# A minibinder at a strand edge of IL-27 receptor alpha

The starting design was a 79-residue minibinder modelled against a fibronectin type-III domain of human interleukin-27 receptor subunit alpha. None of these binders was made or assayed; structures and outcomes alike were computed.

Target sequence: PRLGPDVDFSEDDPLEATVHWAPPTWPSHKVLICQFHYRRCQEAAWTLLEPELKTIPLTPVEIQDLELATGYKVYGRCRMEKEEDLWGEWSPILSFQTPPS

Starting design: MKKKKFTRTFYLELEGKRYRMTVPSNRPEFLSIFDFDQFFAFMRLVRLLEENPEVDTAALRIPLPGGDWYNFKLKRLEN

Predicted structure:
């Protein structure tokens, strides 16, 4: 998939980020399963996020409980639902910074 | 503190491994230990961590009543 470049932030929660992404070209009737990794820039460990995406991939990836004024990295990969061992390549890493307040 | 939602943390053990699960809570404190959503999230998150040994934390989006979503997070603790 292709992430970003824009990231939107929630105003009324302890920071939720919405990461837009575009799937690769594929038939419109196929169900896509995606996995994402994200972390704070200063941390070594990644968090795996599996948002259970559907055939209408208008749903951006939402990441919750982010800290303000903090750098993050995120990347992901997808497969067809019926092709459980055929993951596509990991996307390039998207870096973003949360707002200061 | 804002009354939008709050988070509960559970410490769980399964097959000799310890975990910390973060669960959204929009209910009074009288609820029992797990409902189906919490149990389902825990088991799926354990499977995700088993299938992805390079990470120590996994999150899963679970639909909530009213059309909202919440991330359930599970962190593998070191033994």
């Amino acid at each position: 998939p292709r992430l970003g470049p824009d990231v939107d932030f929630s105003e009324d929660d302890p920071l939720e980020a919405t990461v837009h992404w575009a799937p690769p070209t594929w038939p419109s009737h196929k169900v896509l399963i995606c996995q994402f990794h994200y972390r704070r820039c200063q941390e070594a460990a990644w968090t795996l996020l599996e948002p259970e995406l559907k055939t209408i991939p208008l749903t951006p990836v939402e990441i919750q409980d982010l800290e303000l004024a903090t750098g993050y990295k995120v990347y992901g990969r997808c497969r067809m639902e019926k092709e459980e061992d055929l993951w596509g390549e990991w996307s390039p890493i998207l870096s973003f910074q949360t707002p200061p307040s | 503190m804002k009354k939008k939602k709050f988070t509960r943390t559970f410490y769980l053990e399964l097959e000799g491994k310890r975990y910390r699960m973060t669960v959204p809570s929009n209910r009074p404190e009288f609820l029992s230990i797990f409902d189906f959503d919490q149990f389902f999230a825990f088991m799926r998150l354990v499977r995700l961590l088993e299938e992805n040994p390079e990470v120590d934390t996994a999150a899963l989006r679970i639909p909530l009543p009213g059309g909202d979503w919440y991330n359930f997070k599970l962190k593998r603790l070191e033994n």

Binder strand 3 paired with a target strand, with T57 and A59 making backbone hydrogen bonds along target L48 and E50. Helix 2 and the following loop covered target W46, L48 and E50, while strand 4 reached target Q64. Residues belong to the binder unless marked as the target's.

## The paired strand and its flanks

The first candidate combined R44→Y, V55→E and R61→Y. The arginines had formed salt bridges with target E50 and E62, respectively, and V55 had rested on target W46. It ranked lower than the start, and no reliable binding pose emerged. Removing positive charges and adding a negative one probably suited this acidic surface poorly.

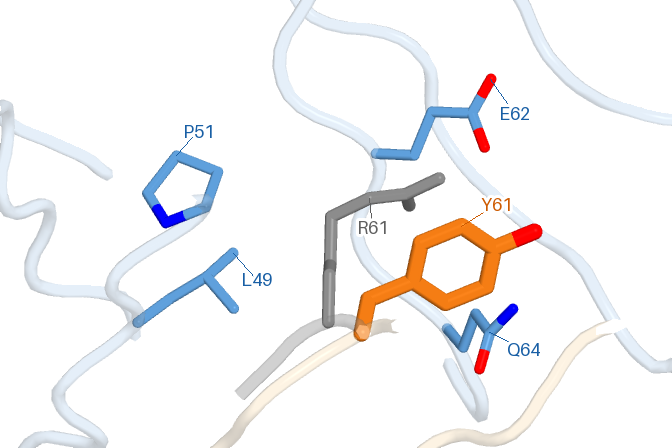
R61→Y, overlaid on the earlier pose near target L49, P51, E62 and Q64, with the old side chain gray, the new one orange and target residues blue. Dashes in these pictures mark polar contacts in a single prediction; the text counts only contacts that most of the models share.

Next came T57→S, A59→V and N71→R. Besides the strand pairing, T57 had touched target T47, while N71 had hydrogen-bonded to target Q64. Predicted binding improved, making this the incumbent, or best design so far. S57 hydrogen-bonded to target T47, V59 covered target L49, and R71 formed a salt bridge with target D65. Backbone pairing also extended to D56 and target W46. Any of these could have helped.

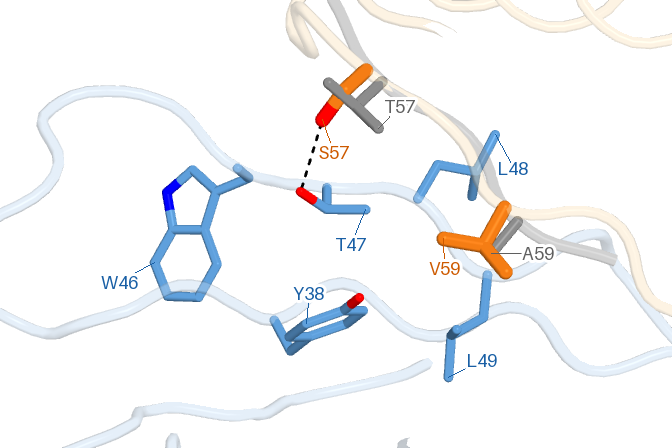
A59→V and T57→S beside target Y38 and W46 through L49.

P24→R, F36→A and L60→M followed. P24 in strand 2 had grazed target D65, F36 in helix 2 had no lasting target contact, and L60 had lain against target E50. The candidate ranked far higher, and all three mutations were carried forward. R24 lay against target D65 in a salt bridge, M60 kept the leucine's contact, and A36 stayed off the interface. K3 gained a bridge to target D12, while R61 lost one to target E52. Charge pairing at 24 was a plausible contributor, though it was not isolated.

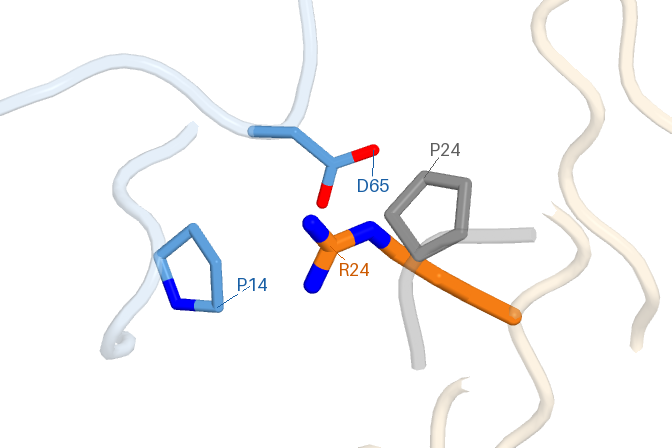
P24→R with target P14 and D65.

## Strand 2 and target D65

The new incumbent received K2→Q, R24→E and E54→L. K2 had no stable partner, R24 had paired with target D65, and loop residue E54 had touched target H37. Predicted binding was reduced. E24 put negative charge beside target D65, and the repulsion may have outweighed a new K73 bridge to that aspartate and a backbone bond from L54 to target W46.

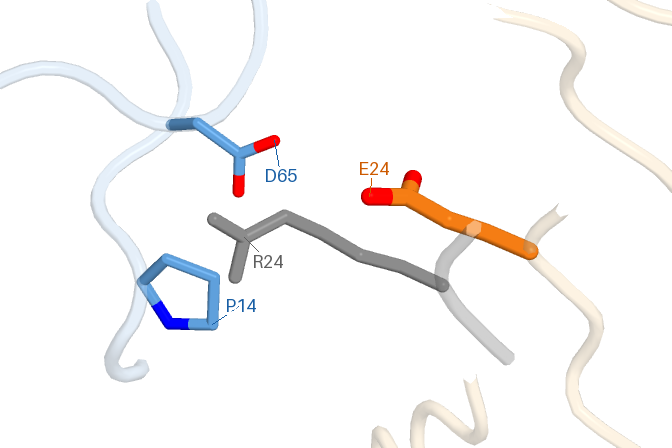
R24→E with target P14 and D65.

R24→E was also paired with L48→Q, replacing a helix leucine that had covered target L48, E50 and P51. The calculation disfavored the pair. Q48 retained those contacts with a more polar side chain, and E24 again sat near target D65, making repulsion the shared suspect.

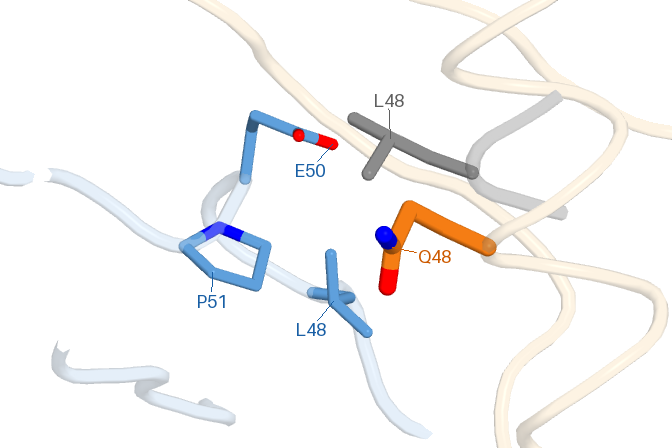
Binder L48→Q against target L48, E50 and P51.

Another candidate carried M21→L, R24→K and V55→A. M21 had no persistent target contact, R24 had bridged to target D65, and V55 had nestled among target H37, W46 and L48. It was predicted to bind far worse. Lysine kept the bridge without arginine's packing, positions 54 and 55 lost target H37, and S57 lost its hydrogen bond to target T47. Preserving charge apparently could not offset a looser fit.

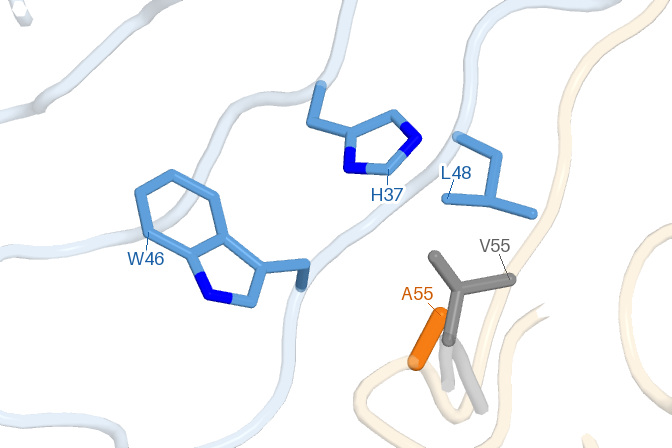
V55→A among target H37, W46 and L48.

## Side chains along strand 3

K5→R, S57→D and R71→K changed residues that had touched target P14, T47 and Q64, respectively. The candidate ranked far lower and could not be placed with confidence. An aspartate within the paired strand may have been poorly tolerated, but there were no dependable contacts to confirm it.

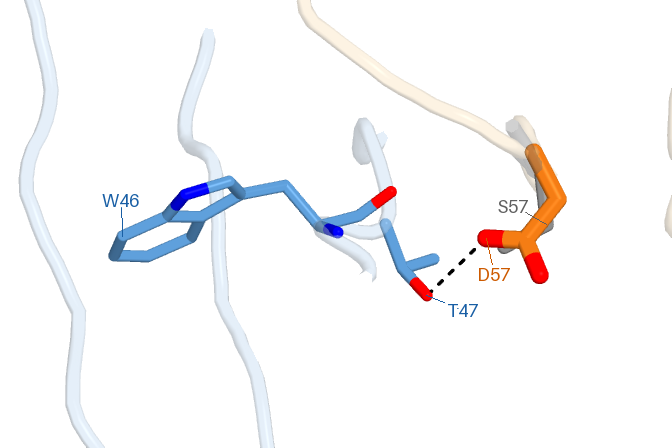
S57→D near target W46 and T47.

K2→M, A58→K and R61→L came next. K2 had lacked a steady partner, A58 had sat against target L48, and R61 against target Q64. Predicted binding was greatly reduced, and the pose was uncertain. A long, charged lysine may have fitted badly where alanine had met a leucine.

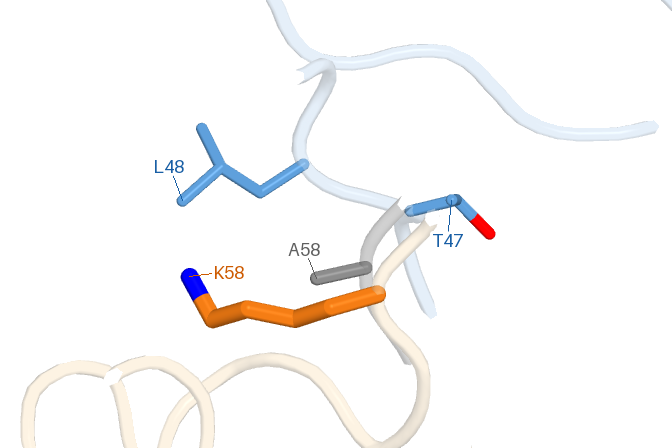
A58→K near target T47 and L48.

R24→N and V59→H replaced the partner of target D65 and a valine lying across target T47 and L49. The calculation strongly disfavored them. N24 scarcely reached the aspartate, while H59 kept the backbone pairing but lost target T47. Both the missing charge and the altered strand packing likely mattered.

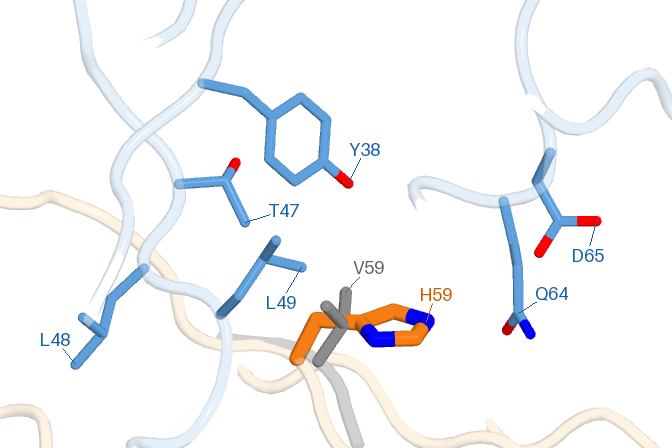
V59→H with target Y38, T47, L48, L49, Q64 and D65.

K5→R, R44→M and A58→L altered the partners of target P14, E50 and L48, respectively. This candidate ranked far below the incumbent. R5 only brushed target P14, and M44 made no steady contact. L58 still met target L48, but binder L48 lost its packing on the target, suggesting that bulk at 58 or the missing salt bridge had displaced the helix.

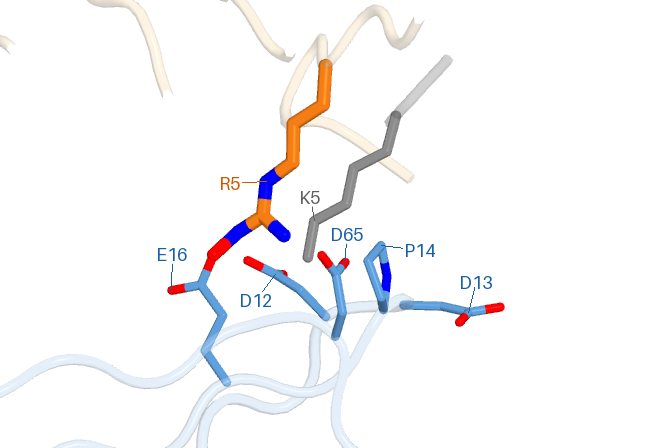
K5→R with target D12, D13, P14, E16 and D65.

The next mutations were E54→V, R61→K and K73→H. E54 had leaned on target H37 and R61 on target Q64, while K73 had skimmed target T47. Predicted binding fell sharply. All three replacements made only glancing contact, and K3 lost its bridge to target D12. The shorter side chains may have lacked the necessary reach.

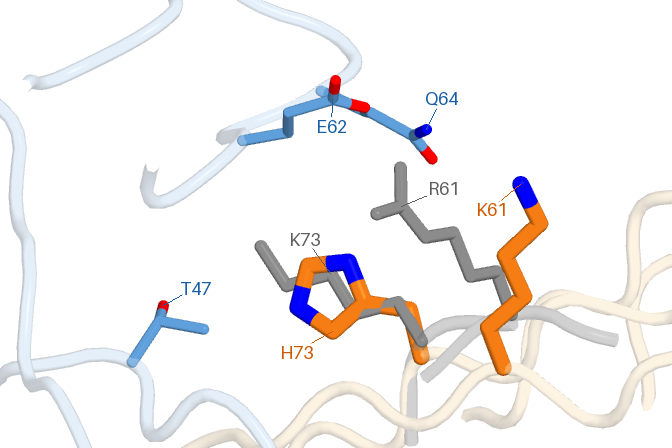
R61→K and K73→H near target T47, E62 and Q64.

## Helix 2, strand 4 and their surroundings

L48→V and N52→F changed two residues that had both touched target L48, the leucine also covering target E50 and P51. The pair was predicted to bind much worse. F52 added contact with target Q35, but V48 reached only target L48, and the K3 bridge and E54 packing disappeared. Valine, shorter and less suited to helices, may have been costly.

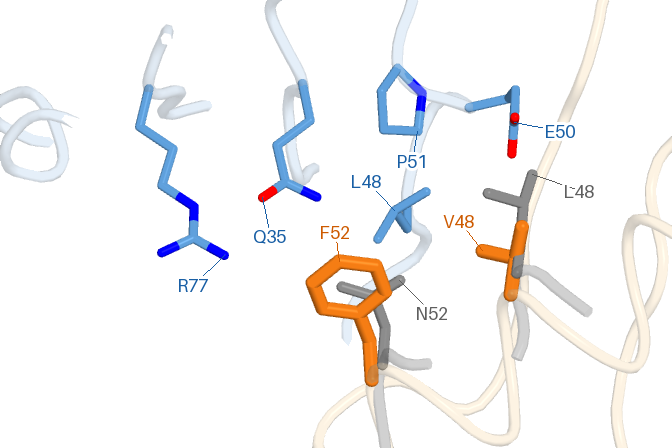
Binder L48→V and N52→F with target Q35, L48, E50, P51 and R77.

K2→H and R71→S replaced an unengaged lysine and the strand 4 arginine resting on target Q64. The candidate ranked lower. H2 grazed target E11 and D12, and S71 hydrogen-bonded to target Q64. That bond perhaps failed to repay the loss of positive charge near an acidic patch.

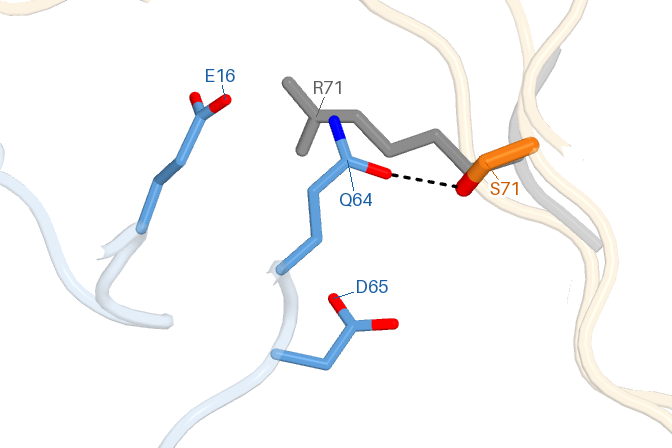
R71→S near target E16, Q64 and D65.

R44→Y, A58→I and R71→Y changed the partners of target E50, L48 and Q64, respectively. The combination was strongly disfavored by the calculation. Y71 kept its partner and I58 added target P51, but Y44 lost the salt bridge, and binder L48 left target L48 and E50. This echoed the earlier candidate that enlarged 58 while removing R44, so those causes remained entangled.

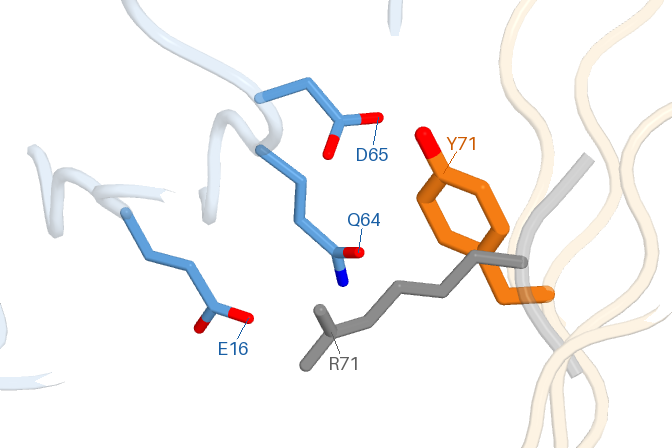
R71→Y near target E16, Q64 and D65.

K2→E, N52→V and K73→R followed. Of the original residues, only N52 had made firm contact, with target L48. Predicted binding was much reduced. V52 merely skimmed target Q35, H37 and L48, R73 brushed target Y38 and T47, and E2 found no partner. Weaker loop packing and added negative charge were both possible causes.

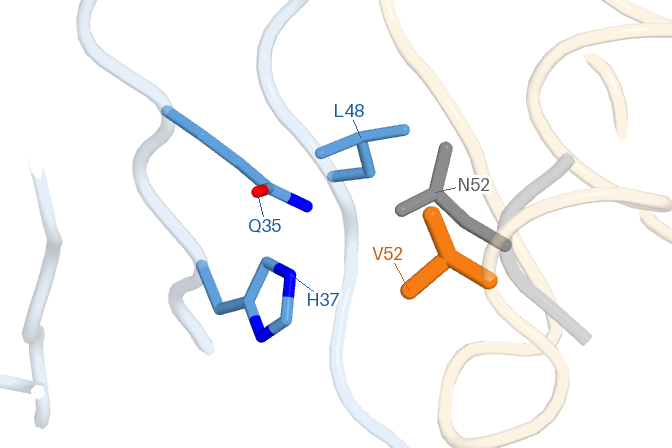
N52→V beside target Q35, H37 and L48.

I62→L in strand 3 and E78→P near the C terminus changed residues with no sustained target contact. The candidate ranked higher and became the incumbent. Neither new residue engaged the target, although neighboring R61 regained its bridge to target E52. The contacts did not settle the cause; a local adjustment or the removal of negative charge may have helped.

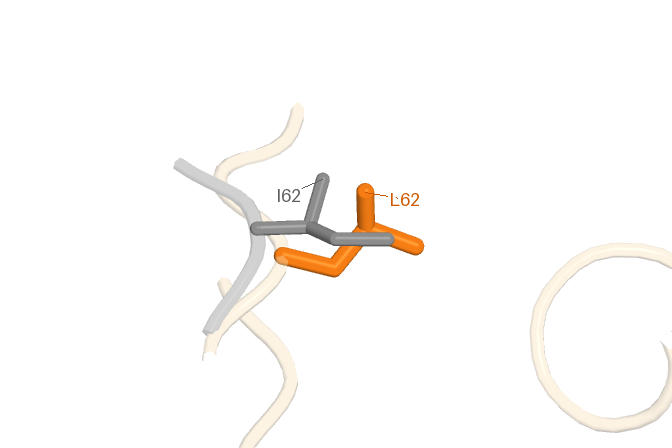
I62→L, with no target residue close enough to be drawn.

## What the target wants from a binder

The best design ranked far above the start and had a confidently predicted interface. It carried P24→R, F36→A, T57→S, A59→V, L60→M, I62→L, N71→R and E78→P.

Final design: MKKKKFTRTFYLELEGKRYRMTVRSNRPEFLSIFDADQFFAFMRLVRLLEENPEVDSAVMRLPLPGGDWYRFKLKRLPN

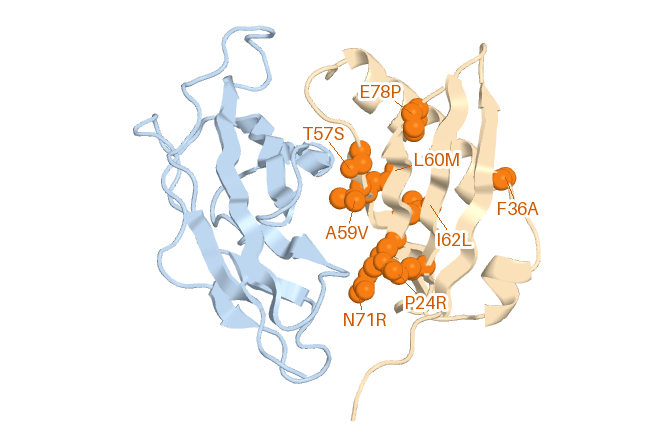
The final complex, with the target pale blue, the binder pale orange and side chains that differ from the start as orange spheres.

The predictions favored backbone pairing of binder positions 56, 57 and 59 with target W46, L48 and E50. The preferred strand carried a small hydroxyl at 57, alanine at 58 and valine at 59, with M60 against target E50. Beside it, binder L48, N52 and V55 enclosed target L48, while E54 and V55 covered target H37.

Around that core, the calculation favored long, positive side chains: R24 and R71 at target D65, R44 at target E50, and R61 at target E52 and E62. Disfavored candidates placed acids at 24, 55 or 57, enlarged 58, shortened 48 or 55, or replaced those arginines, even with lysine. Because mutations always came in groups, each of these positional preferences remained an inference.